# Minibinder variants against a bacterial 8-oxo-dGTP diphosphatase

Target, bacterial 8-oxo-dGTP diphosphatase: MKARKINKTVVAGLIQQDGRLLICQRSKKSSFAGKWEFPGGKIEAGESPRAALRRELSEELSIAAKVTKLRWRENYLYPGHTPLLLLFYVIQSYFGTPENKVFLDIRWVPIQDLLRYDFLSADLPLVAHLHSGEIILPNCFQRESAD

Starting binder: MTMAETVKMLHSIAREVLKEFKSPEHAEVFKPAFKVFLKYVRENRPSDEKLEKNVKSFLSDHEDDIKA

Predicted starting complex, target first:
Amino acid sequence: MKARKINKTVVAGLIQQDGRLLICQRSKKSSFAGKWEFPGGKIEAGESPRAALRRELSEELSIAAKVTKLRWRENYLYPGHTPLLLLFYVIQSYFGTPENKVFLDIRWVPIQDLLRYDFLSADLPLVAHLHSGEIILPNCFQRESAD
Amino acid sequence: MTMAETVKMLHSIAREVLKEFKSPEHAEVFKPAFKVFLKYVRENRPSDEKLEKNVKSFLSDHEDDIKA
Repeated sequence: MKARKINKTVVAGLIQQDGRLLICQRSKKSSFAGKWEFPGGKIEAGESPRAALRRELSEELSIAAKVTKLRWRENYLYPGHTPLLLLFYVIQSYFGTPENKVFLDIRWVPIQDLLRYDFLSADLPLVAHLHSGEIILPNCFQRESAD
Repeated sequence: MTMAETVKMLHSIAREVLKEFKSPEHAEVFKPAFKVFLKYVRENRPSDEKLEKNVKSFLSDHEDDIKA
């Protein structure tokens, strides 16, 4: 009989505006406290990946986001943890202004400065590709209502 | 429209859209996003024309979750 591992699937949003990415610092109450990551979270039962990401961005940052292209997929195993499937989506636009509701900190960081931040190990391949320019993200727009 | 009339209309639209979701779970993820959108509308007070565009744009975010 083949042993089965139940992977956890995590979704995250890549929000690039004018050469800067929105990155988030994990809270003191979380595993890997103080490490940096992209905003998102685990998919809950019955959610599609995009629906889960919309929910997480609304809850964590108070934005209503349009989630588009899956840009990066990563399988990762932290020692002593359940294997993770990480799905990184491009955010095309959003209503609202990002508000830090759960993180220790959030920052708009120039892509050339990404390597200055202590990211989760699982995120490092993507971070390297963003920094090198091998992955180029479209500009995300804050949707306007002003007349 | 007044802001009160706008808010009432948006809740009515939300109630109708919620009936069209593929699953209860997708309906639950719509609610936090709707609260964010409503906050945006209250703060920015768009004209009626701009509001119509904003509503269509907001609803398009959820088209994957709605019955075909």

However plausible they seem, the structures and binding effects described here were all computed, and none was measured.

Round 1. A33V enlarged a residue in binder helix 2 that only grazed target S58 and A64. In summary, A33V was a large predicted setback. The variant could not be placed reliably on the target, so no contacts were available to explain the result. The starting design remained the baseline.

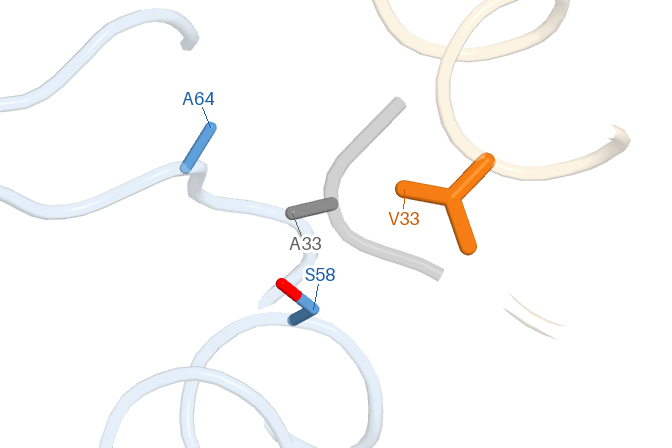
A33V overlaid on the baseline pose, with the old side chain gray, the new one orange, and target S58 and A64 blue. Throughout, dashed lines are the polar contacts of just the one model drawn; the text goes by what most predictions agree on, which may be fewer bonds.

Round 2. V36L lengthened a helix 2 side chain that rested against target S58, S62, I63 and A64. As a result, predicted affinity fell sharply, and the baseline was kept. L36 no longer contacted A64, and neither did binder F58. Other contacts shifted too, and a new salt bridge from binder K50 to target D147 did not compensate. Leucine was probably too long for this site and displaced its neighbors.

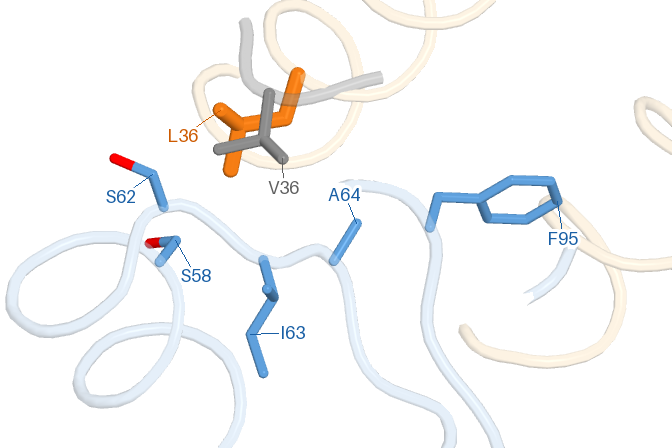
V36L with target S58, S62, I63, A64 and F95.

Round 3. S47D put an acid in the binder loop between helices 2 and 3, where serine lightly brushed target D147. With S47D, the binder ranked far below the baseline in predicted binding, and the change was dropped. No dependable complex emerged. Repulsion from D147 was one possible cause, and disturbance of the loop another.

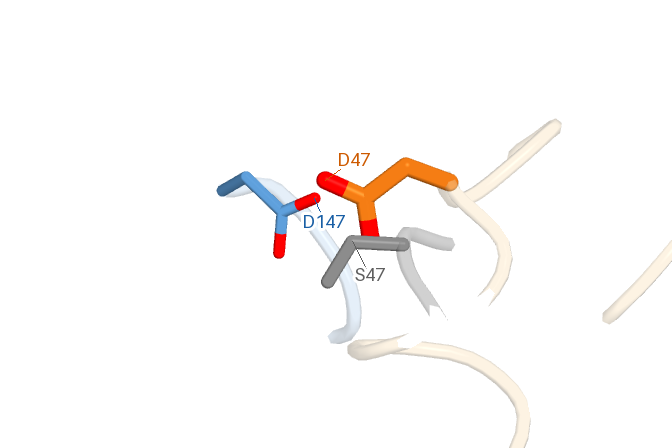
S47D overlaid on the baseline pose, with target D147.

Round 4. S60D changed a helix 3 serine in marginal contact with target K66. The computed effect on binding was strongly unfavorable, so S60 stayed. An aspartate could in principle pair with that lysine, but the binding mode was too uncertain to show a pairing or explain the loss.

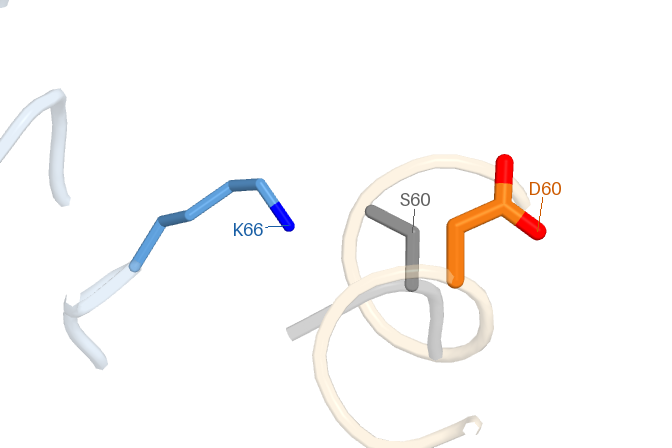
S60D overlaid on the baseline pose, with target K66.

Round 5. E25A shortened a helix 2 glutamate that lay against G46 in a target loop. The predicted binding outlook was positive, and E25A became the baseline. A25 kept the same contact with G46, so the contacts alone did not explain the gain. Removing a negative charge near target E47 may have helped, as may alanine's strong preference for helices.

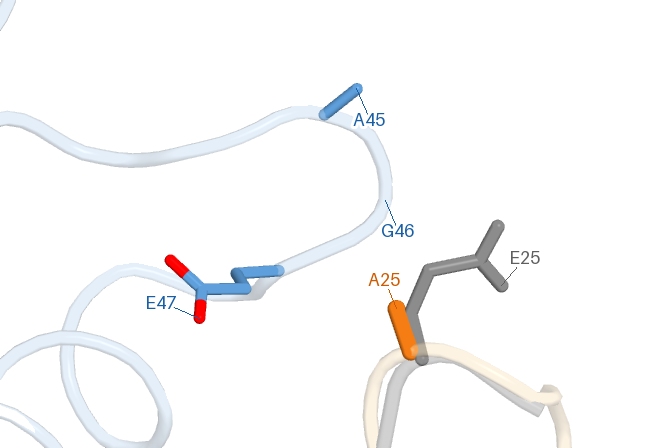
E25A with target A45, G46 and E47.

Round 6. A33V was tried on the E25A baseline, where the alanine still scarcely reached target S58 and A64. The prediction was that binding would improve if this change were made, and the baseline became E25A/A33V. V33 packed against target R54 and A64, while binder Y40 lost a hydrogen bond to the backbone of target E144. Valine plausibly filled spare room, but the benefit seemed to depend on context. Only E25A separated this variant from that of round 1, and the contacts did not show why it mattered.

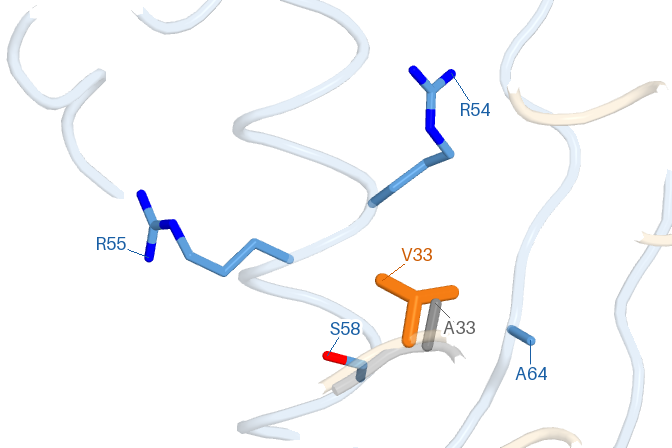
A33V with target R54, R55, S58 and A64.

Round 7. K50H replaced a helix 3 lysine that had no consistent target contact in the baseline model. In summary, K50H was predicted to be neutral, and it was not carried forward. H50 lay against target S145 and A146. These sit at the target's C-terminal end, where likely flexibility may have made added contact worth little.

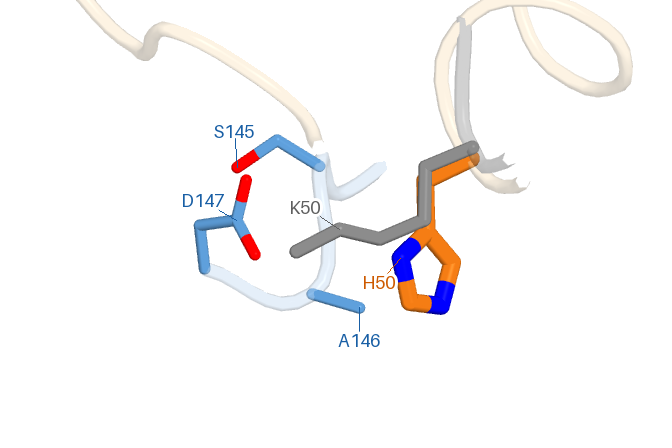
K50H with target S145, A146 and D147.

Round 8. S23N altered the binder loop just before helix 2, at a serine that skimmed target G46. As a result, much of the predicted affinity was lost, and the baseline stood. The variant had no trustworthy placement on the target. Serine often caps the start of a helix, and asparagine may have fitted that local geometry less well.

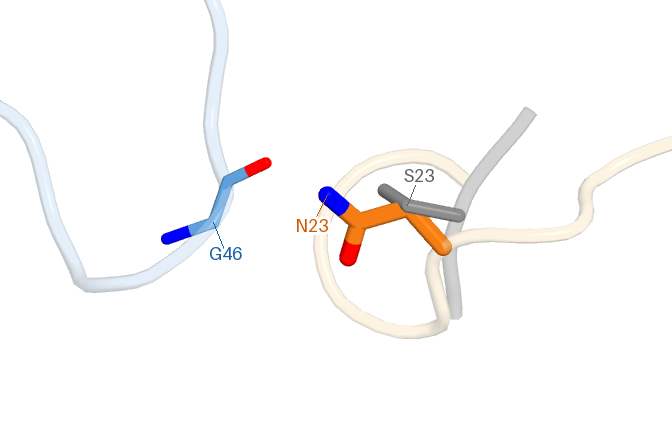
S23N overlaid on the baseline pose, with target G46.

Round 9. S60D was tried on the E25A/A33V baseline, where the helix 3 serine again made only glancing contact with target K66. With S60D, the design was expected to rank far below the baseline as a binder, and it was set aside. As in round 4, the complex was not modelled with confidence. Aspartate appeared unsuitable here in both backgrounds, for reasons the contacts left open.

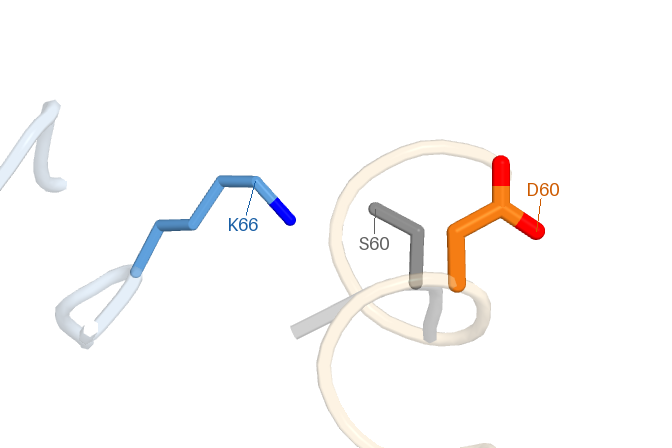
S60D overlaid on the E25A/A33V pose, with target K66.

Round 10. D64E added one methylene to a helix 3 acid that formed a salt bridge with target R50. The computed effect on binding was favorable, making E25A/A33V/D64E the baseline. E64 kept the bridge to R50 and added one to target R54. Since the charge was unchanged, the gain probably came from reach: the longer side chain could engage two arginines a turn apart on the target helix.

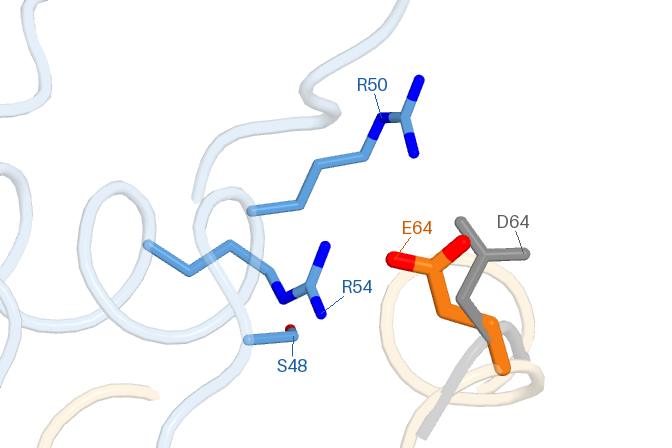
D64E with target S48, R50 and R54.

Round 11. D61W put a large aromatic residue in helix 3. The aspartate had formed a salt bridge with target R143, leaned on K66 and hydrogen bonded through its backbone to R54. The predicted binding outlook was neutral, so D61 was retained. W61 kept the backbone bond and packed against target A65, K66, F95 and R143, but the salt bridge disappeared, as did the contact between binder S57 and target F95. The broader packing seemingly just offset those losses.

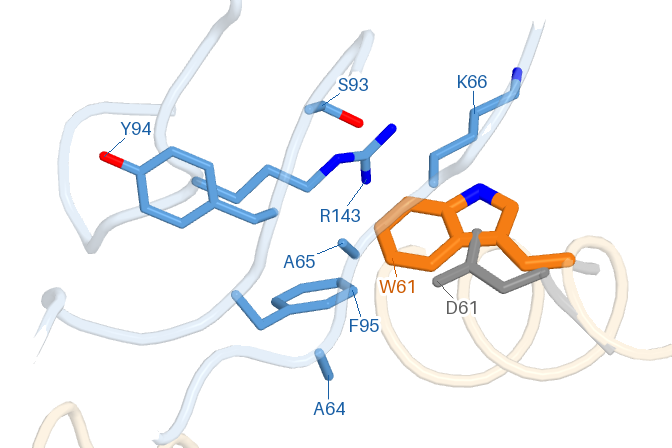
D61W with target A64, A65, K66, S93, Y94, F95 and R143.

Round 12. S47N placed a neutral amide in the loop before helix 3, where serine had no persistent target contact in this baseline. If S47N were made, binding was expected to be badly compromised, so the baseline was unchanged. No reliable binding mode was found. Because both aspartate and asparagine fared poorly, charge repulsion alone could not account for this position. A role for serine in shaping the loop or starting the helix fitted both results better.

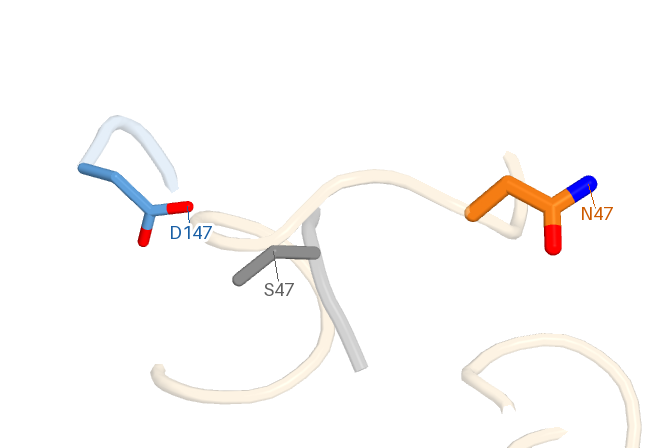
S47N overlaid on the baseline pose, with target D147.

Round 13. F58V removed a helix 3 aromatic ring that sat against target A64. In summary, F58V was a major setback for predicted binding and was discarded. The variant's position on the target was left uncertain. Valine, being smaller and less suited to helices, probably left a gap at the interface and may also have loosened the binder's own core.

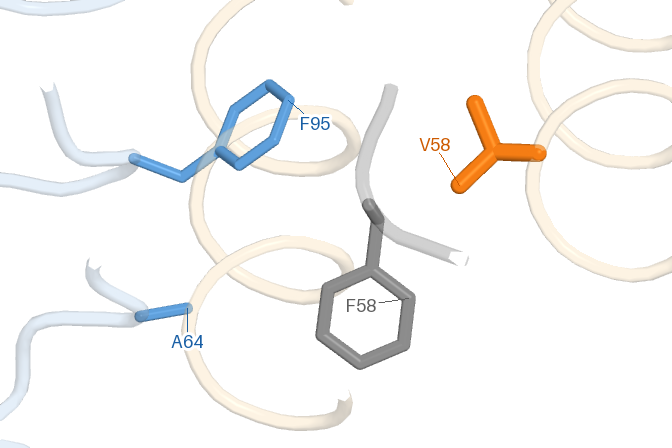
F58V overlaid on the baseline pose, with target A64 and F95.

Round 14. K50S shortened the helix 3 lysine, which in this baseline made faint contact with target E144 and D147. As a result, predicted affinity was neither clearly gained nor lost, and K50 stayed. S50 touched target S145 and hydrogen bonded to its backbone and to D147. Binder P46 also met S145, while binder E49 came close to the like-charged D147. That repulsion may have cancelled a gain, although together with K50H the result suggested that contacts with this tail counted for little.

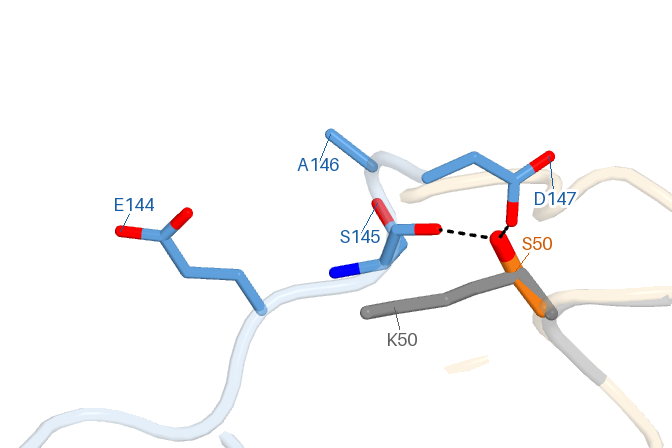
K50S with target E144, S145, A146 and D147.

Round 15. V29Y introduced a phenol ring in helix 2, where valine nestled against target E47, A51 and R55. With V29Y, the binder ranked below the baseline in predicted binding, and the change was not kept. Y29 contacted target E44, E47 and R55 and hydrogen bonded to the backbone of A45, but it lost A51. Hydrogen bonds also appeared from binder Y40 to the target E144 backbone and from binder D65 to target S48. The ring was probably too large for valine's niche, and the added bonds apparently did not repay the lost fit.

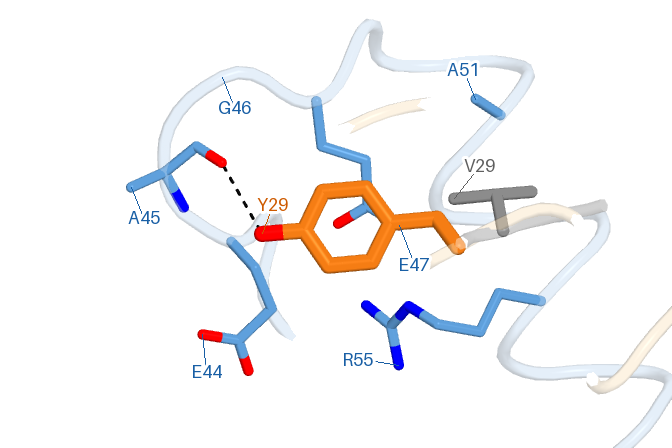
V29Y with target E44, A45, G46, E47, A51 and R55.

Round 16. V29F placed a ring without the hydroxyl at the same position, replacing the valine that met target E47, A51 and R55. The computed effect on binding was strongly unfavorable, and V29 was retained. No credible complex was obtained. Excess bulk fitted both aromatic results, with tyrosine's hydrogen bond perhaps softening its penalty.

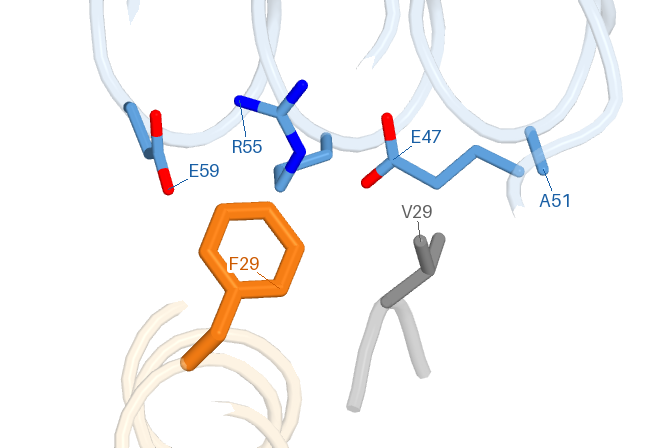
V29F overlaid on the baseline pose, with target E47, A51, R55 and E59.

The best design overall was E25A/A33V/D64E, which had a confidently modelled interface and ranked far above the start in predicted binding.

Final binder: MTMAETVKMLHSIAREVLKEFKSPAHAEVFKPVFKVFLKYVRENRPSDEKLEKNVKSFLSDHEEDIKA

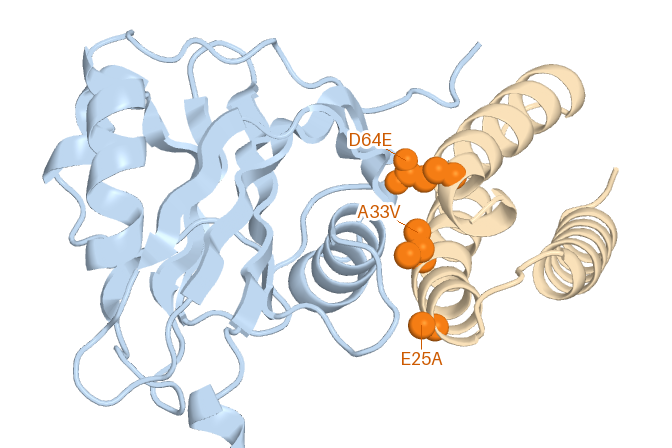
The final complex, with the target pale blue, the binder pale orange and the side chains of E25A/A33V/D64E as orange spheres.

For this target, the predictions favored a closely fitted hydrophobic center. Compact valines suited binder position 29, against target E47, A51 and R55, and position 36, against S58 and S62 to A64. Alanine was preferred over glutamate at binder position 25, and valine at 33 helped only in its presence. Among the binder's aromatics, F58 covered target A64, while F37 and Y40, neither of them varied, lay against target F95.

Around that center, the predictions favored acids able to reach the target's arginines: binder E64 paired with R50 and R54, D65 with R54, and D61 with R143, although tryptophan served about equally at 61. They argued against aromatics at binder position 29, leucine at 36, valine at 58 and aspartate at 60. They also favored keeping the binder's loop serines S23 and S47, despite their minimal target contact. Extra contacts from binder position 50 to the target's tail brought no predicted advantage.